# Mutating a minibinder against a Lachnospira SseB family protein

The target is an SseB family protein from Lachnospira, or possibly one domain of it: MSGNKEQIDVSLIGNDKIEEAIVNIQKEPTEENLVRALSIVRHRMNDKGQLIIAVEPPLPDGKLNLKVIKTEDGQMWWIAYTSFDEELKGADNIKSTFLTDIDKLLNSALQVDEISGIIINPWNKTLMIDKELIKIIIGKE

The starting design is a minibinder of 76 residues: QKAASSLARKYFRQLSRFAAAAKKRRELAKKLEADGADNQQEILDNETGIDIETMEISEELLNALAGPHPKLRFFQ

Folding the sequences together gives this model.
């Protein structure tokens, strides 16, 4: 019996391309590699790829709370993961999750004034996409 | 062209600061877990400059993110 990681969730297949692009940025932090990573995220988005969103367990009234990162400068960021392996690297123990389409996530983030953007894989293969980069990925200014 | 160059410079500065803080947080978290410390979250937030917080999402945002909702995937 195979495990319940990426083999169970077909929509996460192909996110290794995002991780590879991030590793390339880590090896060589150039504008070219950043632009390439953004293009790869766009390709995954257009191919109906998904990301993993970490949530708190549901409240008694059924509402959900997203886990977010507040950086030292006071900016708030949504958290997303390319794989369950990346999620498992986190220090926090509550791992209630759901999968969301990349396009739904990026478009939703643009509508939330309280956040600066989305951090993909905050604990290892990290890509920080603020709203300016989100607009570039989607094809907006 | 110039805007793209400025964008990359901003990105790498921001990433560098975050990555350093995230590494420090992971290393401290391992130490606190091994020591069986209480109040680990408060210590991590205070010592590393990265706070893990929550944001309540509206029904409209939840619908936008998930569509017709199967229940959350539980994962440990």
């Amino acid at each position: 019996m195979s495990g319940n990681k990426e083999q169970i969730d077909v929509s996460l297949i192909g996110n290794d391309k995002i991780e590879e692009a991030i590793v390339n940025i880590q090896k060589e932090p150039t504008e070219e590699n950043l632009v390439r990573a953004l293009s790869i995220v766009r390709h995954r988005m257009n191919d109906k790829g998904q990301l993993i969103i970490a949530v708190e367990p549901p409240l008694p009234d059924g509402k959900l709370n997203l886990k977010v990162i507040k950086t030292e400068d006071g900016q708030m960021w949504w958290i997303a993961y390319t794989s369950f392996d990346e999620e498992l690297k986190g220090a926090d123990n509550i791992k209630s999750t759901f999968l969301t389409d990349i396009d739904k996530l990026l478009n939703s983030a643009l509508q939330v004034d309280e956040i600066s953007g989305i951090i993909i894989n905050p604990w290892n293969k990290t890509l920080m996409i603020d709203k300016e980069l989100i607009k570039i990925i989607i094809g907006k200014e | 062209q110039k805007a793209a160059s400025s964008l990359a410079r901003k990105y790498f500065r921001q990433l560098s600061r975050f990555a350093a803080a995230a590494k420090k947080r992971r290393e401290l978290a391992k130490k606190l877990e091994a020591d069986g410390a209480d109040n680990q979250q408060e210590i991590l937030d205070n010592e590393t400059g990265i706070d893990i917080e929550t944001m309540e999402i509206s029904e409209e945002l939840l619908n936008a993110l998930a569509g017709p909702h199967p229940k959350l995937r539980f994962f440990q």

The binder's first helix lies across a largely hydrophobic target surface that includes Leu34, Trp123, Met128 and Leu133. A binder strand pairs with the target's backbone from Leu64 to Glu72. A later helix meets target Trp78 and Phe98, and the binder's tail runs past target Phe84, Lys95 and Thr97.

All structures and binding effects here come from computation, not laboratory measurement. Each mutant is built on the current lead, the best design up to that point.

## F12S, D51N and R73K

Binder Phe12 rests on target Ile25, Pro29 and Thr30, and Asp51 pairs with the backbone of target Lys70. Binder Arg73 forms a salt bridge with target Asp9 and contacts Phe84 and Thr97. Bottom line on these mutations: binding is predicted to be unaffected, so the starting design stays.

Ser12 only grazes target Pro29, and Lys73 loses target Asp9 and Phe84. The backbone hydrogen bonds at binder positions 51 and 73 survive, which may explain the tolerance.

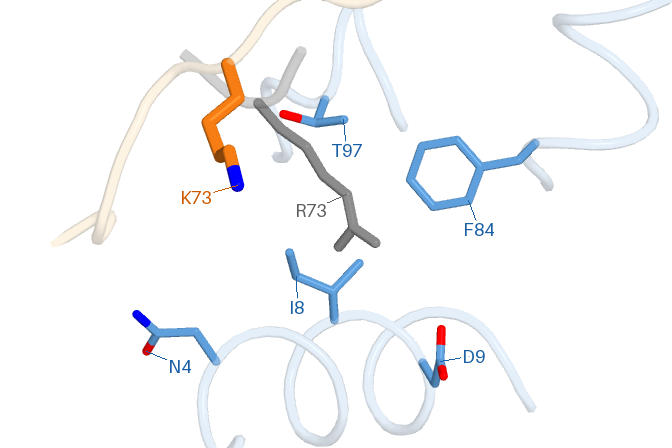
R73K, with the old side chain in gray, the new one in orange and target residues, including Asp9, Phe84 and Thr97, in blue. Each close-up shows one of several predicted models, with close polar atoms joined by dashes; a bond that most other predictions lack is treated as absent in the text.

## F18L, R26T and E56L

Binder Phe18 sits among target Ile69, Ile119, Pro122, Thr126 and Met128. Arg26 hydrogen-bonds to the backbone of target Trp123, and Glu56 makes a salt bridge with target Lys63. Once these mutations are introduced, the modelled interaction persists essentially unaltered, and they are not kept.

Leu18 reaches only target Ile119 and Met128, and both polar links disappear. Thr26 and Leu56 still lean on their old partners, perhaps enough to hold the arrangement together.

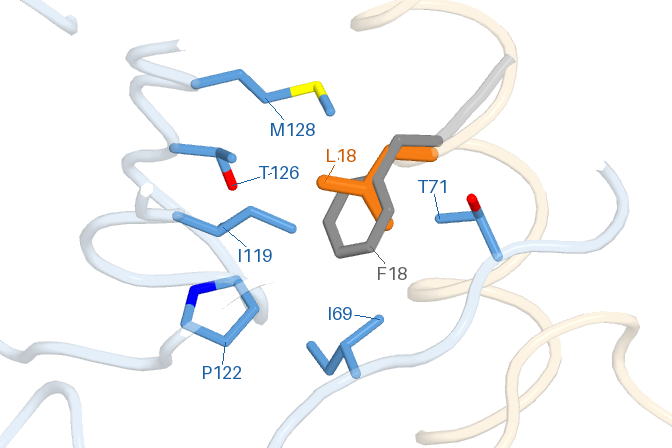
F18L among target Ile69, Ile119, Pro122, Thr126 and Met128.

## A4E, Y11F and Q14K

Binder Ala4 brushes target Glu31. Tyr11 lies against target Leu34, Leu127, Met128 and Leu133, bonding to the Met128 backbone, while Gln14 bonds to target Gln75 and touches Trp77 and Met128. In this mutant, predicted recognition of the target is improved, and it becomes the current lead.

Phe11 gives up the hydrogen bond but reaches target Ile25. Lys14 stays against target Trp77 and Met128, and Glu4 makes little contact. A plain aromatic ring may suit this greasy patch better, though no single mutation can take the credit.

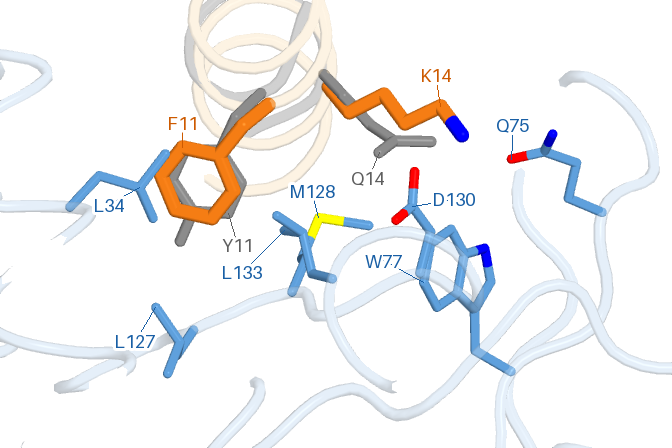
Y11F and Q14K with target Leu34, Gln75, Trp77, Met128 and Leu133.

## F18L, E56D and F74E

Binder Phe18 covers the patch around target Ile119 and Pro122, Glu56 pairs with target Lys63, and Phe74 rests on target Ser96. The computed effect on binding, judged against the current lead, is a reduction, so the mutant is dropped.

Leu18 again covers less surface, Asp56 and Glu74 hardly reach the target, and binder Leu15 and Ile57 lose packing too. Since F18L was tolerated earlier, the cause may be the other mutations or the accumulated losses. Unlike the earlier leucine, Asp56 also forfeits the backbone hydrogen bond to target Asn65.

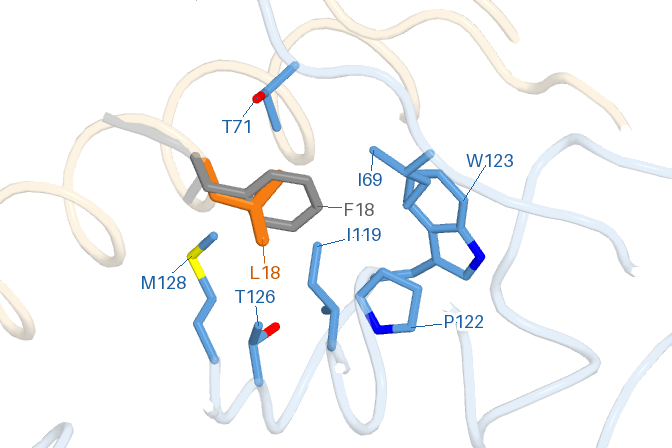
F18L beside target Ile119, Pro122, Trp123 and Met128.

## F11V, A22K and R25K

Binder Phe11 nestles among target Ile25, Leu34, Leu127 and Leu133, while Ala22 and Arg25 both touch target Trp123. When these mutations enter the current lead, predicted binding declines, and they are discarded.

Val11 no longer reaches target Ile25 or Leu127. Lys22 gains hydrogen bonds to target Pro122 and Thr126, but binder Lys25 and Arg26 let go of target Trp123. A poorly filled hydrophobic patch, a looser hold on the tryptophan, or both could be responsible.

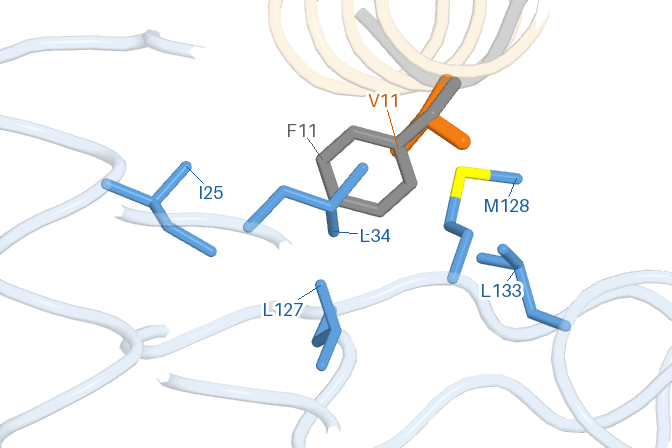
F11V among target Ile25, Leu34, Leu127, Met128 and Leu133.

## L7T, F12Y and F75W

Binder Leu7 touches target Glu132 and Leu133, Phe12 touches target Pro29 and Thr30, and Phe75 lies on target Phe84 and Thr97. After these mutations, the binder is expected to bind as before, and the lead stands.

New hydrogen bonds join Thr7 to target Glu132, Tyr12 to the backbone of target Thr30, and Trp75 to target Glu87. Such bonds compete with water, which may be why they bring no net gain.

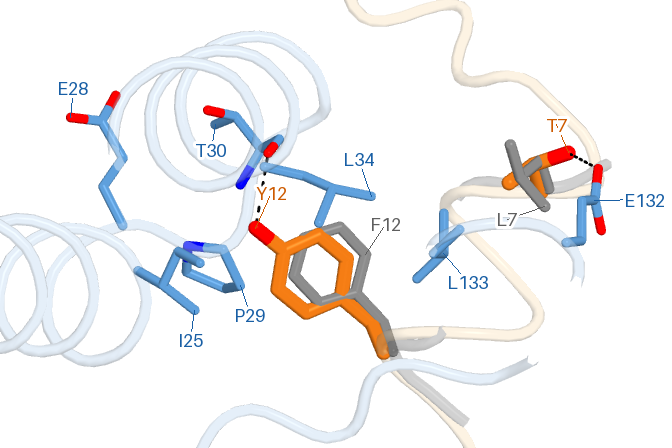
F12Y and L7T with target Pro29, Thr30, Glu132 and Leu133.

## R73N

In the binder's tail, Arg73 touches target Ile8 and Phe84, forms a salt bridge with Asp9 and pairs with the Thr97 backbone. Bottom line on R73N: no real change in predicted binding, so arginine stays.

Asn73 loses the salt bridge and the packing, but its backbone still holds target Thr97 and adds a bond to target Ser96. The main chain seems to matter more here than the charge.

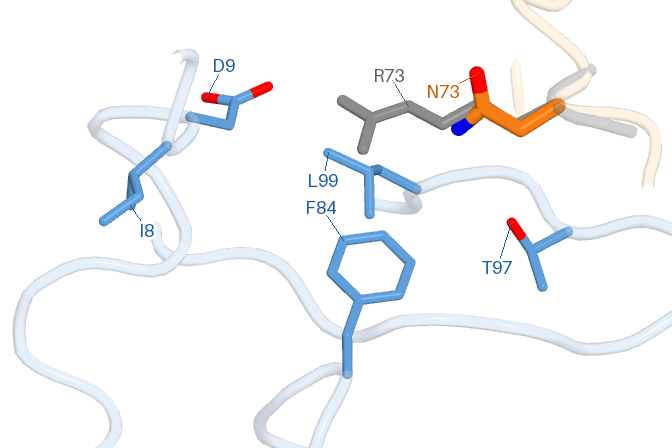
R73N near target Ile8, Asp9, Phe84 and Thr97.

## R26K

Arg26, on the binder's first helix, lies against target Trp123 and bonds to its backbone. Once R26K is introduced, the computed interaction remains about as strong, and the lead is unchanged.

Lysine keeps the hydrogen bond without the packing. The earlier threonine did the reverse, suggesting that neither contact is individually essential.

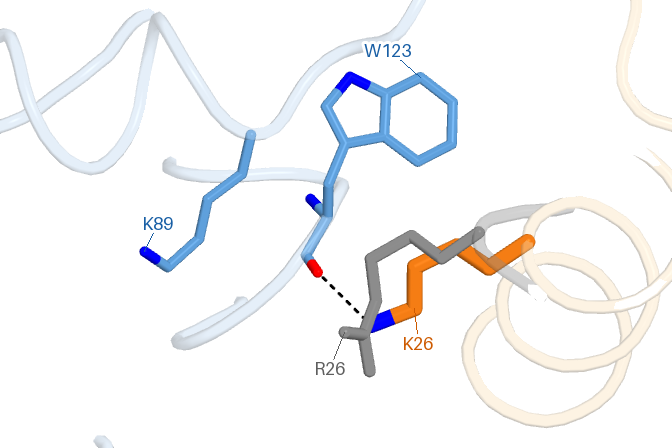
R26K with target Lys89 and Trp123.

## D51Y

Asp51, on the binder's strand, meets target Lys70 only through backbone pairing. In the D51Y mutant, modelled recognition of the target is better than in the current lead. Tyr51 is carried forward along with Glu4, Phe11 and Lys14.

The pairing remains, and the ring now lies against target Lys70, whose long hydrocarbon stem makes a good partner for an aromatic face. That added packing is the likely reason, since removing the charge with asparagine brought no gain in an earlier combination.

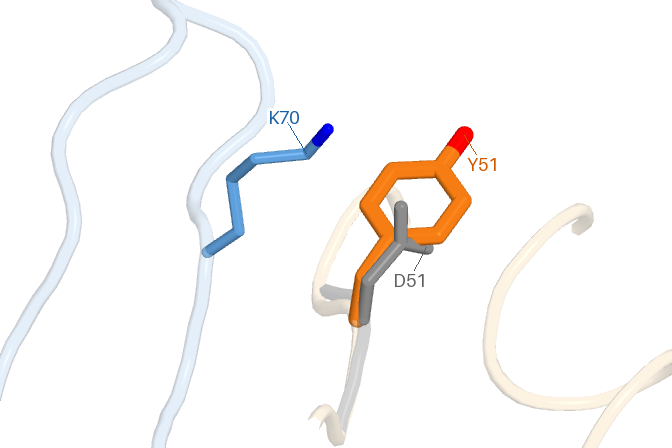
D51Y beside target Lys70.

## A3G, A19V and M55Q

Binder Ala3 and Ala19 have no lasting contact with the target. Met55 pairs with the backbone of target Leu66 and tucks against Val68, Trp78 and Ile115. The predicted effect on binding, relative to the current lead, is neutral, and the mutations are left behind.

Gly3 stays free, and Val19 just skims target Thr126. Gln55 keeps the strand pairing and trades hydrophobic packing for a hydrogen bond to target Trp78, possibly an even exchange.

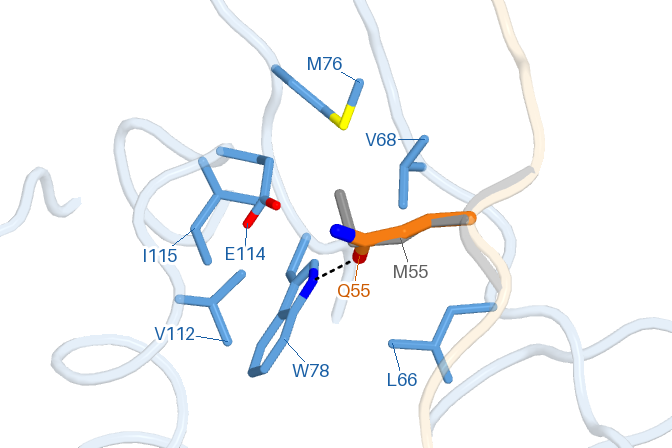
M55Q among target Leu66, Val68, Trp78 and Ile115.

## E4R, L62F and A66S

Binder Glu4 scarcely reaches target Glu31. On the later helix, Leu62 touches target Leu64 and Ala66 touches target Phe98. When these mutations are added to the current lead, computed binding holds steady, so they are not adopted.

Arg4 settles against target Glu31, Phe62 extends to target Phe98, and Ser66 keeps the alanine's contact. Losses may offset the gains, as binder Ser5 releases target Glu31 and binder Leu72 leaves target Pro58.

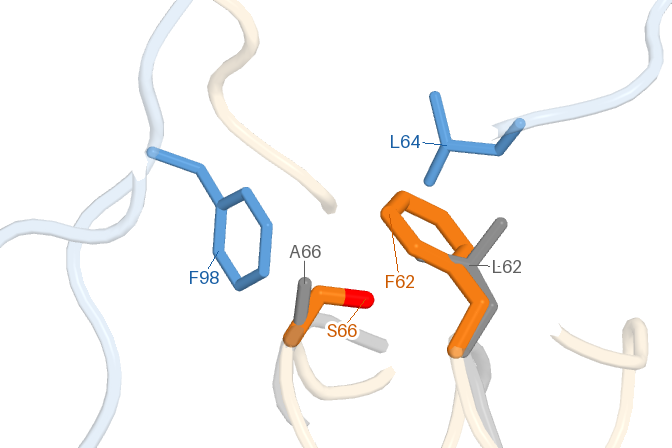
L62F and A66S with target Leu64 and Phe98.

## L15I, E53I and L62F

Binder Leu15 rests on target Thr126 and Met128, and Leu62 on target Leu64. Glu53 pairs with target Val68 and touches Lys70. After these mutations, the binder is predicted to bind much as before, and the lead remains.

Ile15 keeps the same partners, Ile53 adds packing against target Val68, and Phe62 again reaches target Phe98. Binder Leu72 loses target Pro58 and Leu64, hinting that a larger residue at position 62 crowds it.

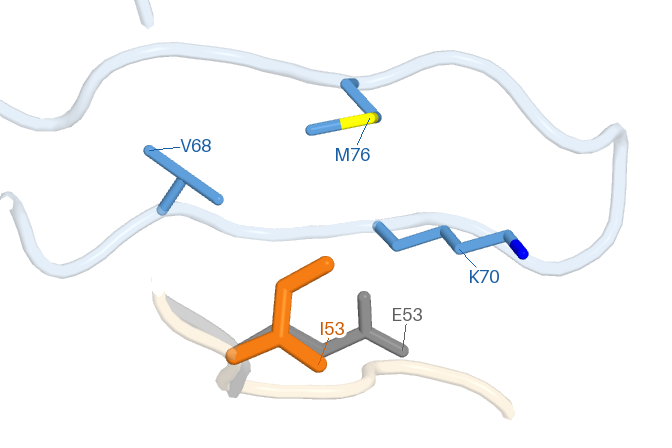
E53I beside target Val68, Lys70 and Met76.

## K14R

Lys14, on the binder's first helix, bonds to target Gln75 and lies against Trp77. Bottom line on K14R: modelled binding is essentially unaffected, and lysine stays.

Arginine keeps target Trp77 and exchanges the Gln75 bond for contact with Met128 and a salt bridge to Asp130. Either long, positive side chain appears to serve.

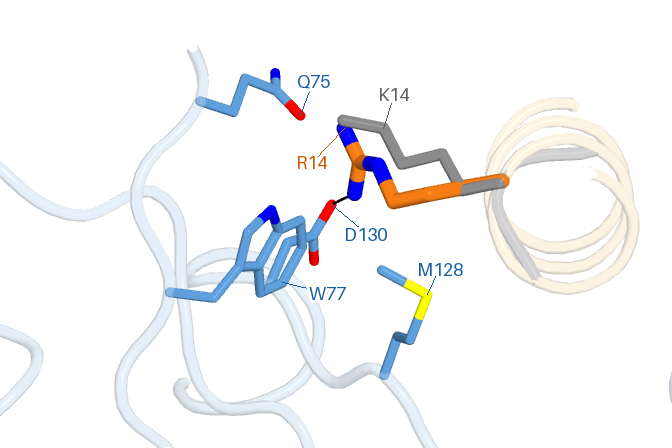
K14R with target Gln75, Trp77, Met128 and Asp130.

## F12K

Binder Phe12 sits against the target loop at Pro29 and Thr30. Once F12K is introduced, the interaction is predicted to carry on at similar strength, leaving the lead in place.

Lys12 touches target Pro29 and bonds to its backbone, while binder Phe11 slips off target Met128. Together with the earlier serine and tyrosine, this suggests an undemanding position.

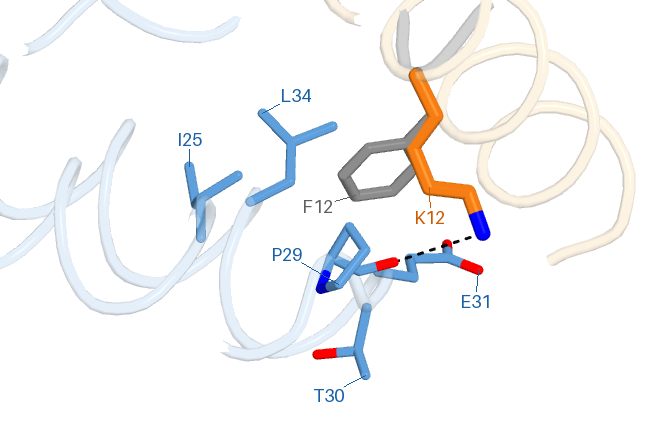
F12K near target Ile25, Pro29, Thr30 and Glu31.

## I50K, R73P and F75Y

Binder Ile50 lies against target Ile69 and Trp123. In the tail, Arg73 and Phe75 both touch target Phe84 and pair with the backbones of target Thr97 and Lys95, respectively. The predicted effect on binding, judged against the current lead, is a large reduction, and the mutant is rejected.

Lys50 finds no stable partner, binder Gly49 unpairs from target Glu72, and binder Arg25 and Arg26 stop packing against target Trp123. Both tail pairings vanish, leaving Pro73 on target Ile8 and Tyr75 grazing target Thr97. Proline lacks a backbone amide hydrogen to donate, and lysine brings charge to a hydrophobic spot. Either could do harm, but the mutations' effects cannot be separated.

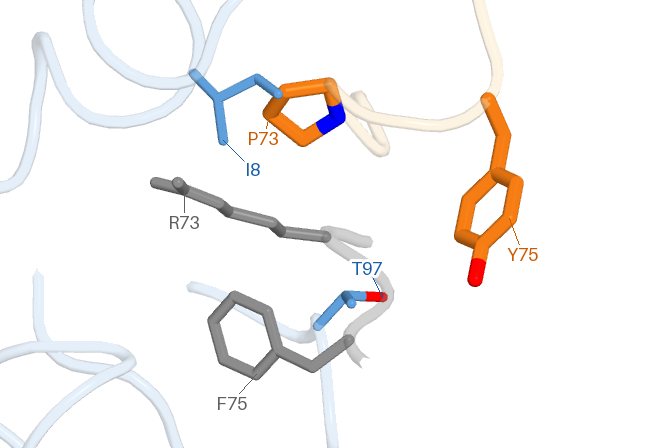
F75Y and R73P with target Ile8 and Thr97, with the old binder laid onto the new pose.

## Y51W, E53W and F75T

Binder Tyr51 and Glu53 both lean on target Lys70, and Phe75 touches target Phe84. In this mutant, computed recognition of the target about equals that of the current lead, which is retained.

Trp51 keeps target Lys70 and spreads onto Thr71 and Glu72, while Trp53 adds target Met76. Thr75 loses target Phe84 but stays paired with Lys95 and bonds to the Ile94 backbone. Another aromatic ring seems acceptable at position 51, and the tail apparently manages without one at 75.

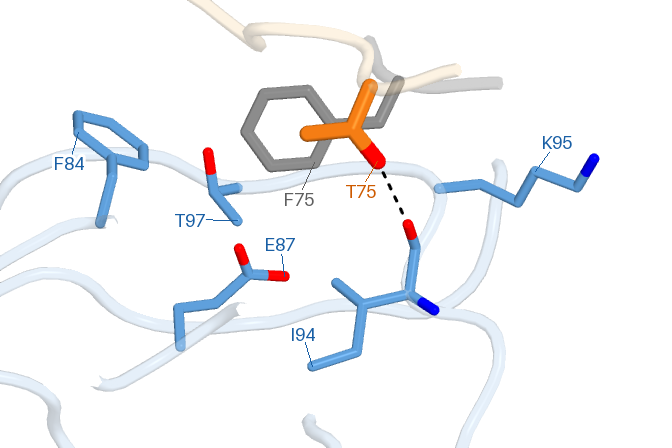
F75T near target Phe84, Ile94, Lys95 and Thr97.

## L15N

Leu15, on the binder's first helix, covers target Thr126 and Met128. When L15N is introduced into the current lead, predicted binding holds steady, and leucine is kept.

Asn15 hydrogen-bonds to the backbones of those same target residues. Reachable main-chain groups probably let a polar side chain make up for the lost packing.

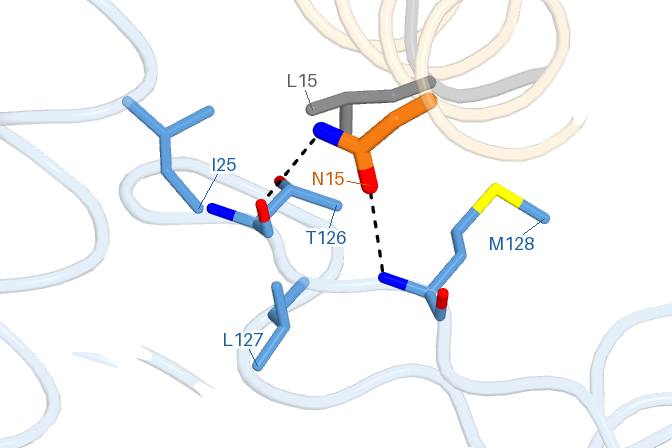
L15N with target Ile25, Thr126, Leu127 and Met128.

## L65M, A66M and R73S

Binder Leu65 touches target Phe98 and Leu105, Ala66 touches target Phe98, and Arg73 meets target Phe84 and Thr97. After these mutations, the expected affinity is about the same, and the lead does not change.

Met65 shifts to target Trp78 and Ser108, Met66 stays on target Phe98, and Ser73 preserves the pairing with target Thr97. Binder Leu72 loses target Pro58 and Leu64, so the packing looks rearranged without being improved.

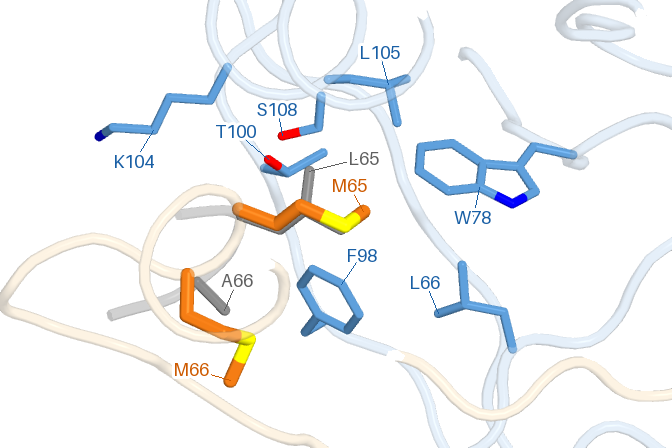
L65M and A66M among target Trp78, Phe98, Leu105 and Ser108.

## The final design: A4E, Y11F, Q14K and D51Y

The best design overall has a confidently modelled interface and is predicted to bind better than the start: QKAESSLARKFFRKLSRFAAAAKKRRELAKKLEADGADNQQEILDNETGIYIETMEISEELLNALAGPHPKLRFFQ

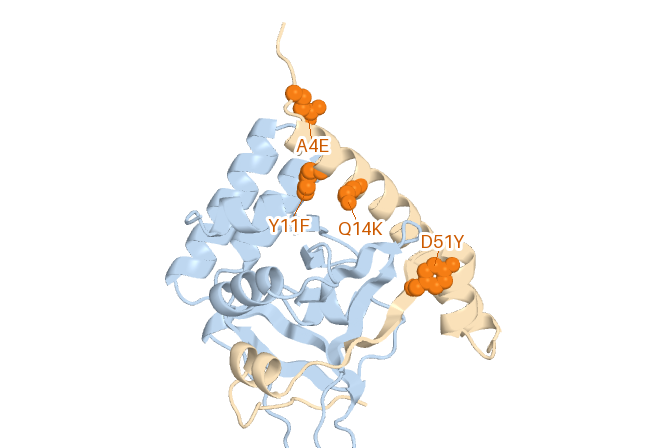
The final complex, with the target in pale blue, the binder in pale orange and side chains that differ from the start as orange spheres.

## What this target wants from a binder

The predictions favor hydrophobic packing built around intact backbone pairing. On the binder's first helix, that means phenylalanine at position 11, facing target Ile25, Leu34, Leu127 and Leu133, and lysine or arginine at 14 against target Trp77. Phe11 and Lys14 arrive together with Glu4, so their shares of the gain are unknown. Binder Phe18 covers a broad patch, although leucine passes in one combination, and positions 22, 25, 26 and 50 surround target Trp123.

The binder's strand should stay paired from position 49 to 57. The clearest single gain is an aromatic ring at 51 against target Lys70, and a hydrophobic residue at 50 looks worth keeping. In the tail, the backbone bonds at 73 and 75 appear to matter more than the side chains. Binder positions 12, 15 and 26 accept varied chemistry, and extra hydrogen bonds or salt bridges bring little predicted benefit.

The changes to avoid are inferred only from combined mutations. The largest predicted loss comes with lysine at 50, proline at 73 and tyrosine at 75. Predicted binding also falls when a small residue at 11 accompanies lost contacts around target Trp123, and when aspartate at 56 and glutamate at 74 accompany leucine at 18.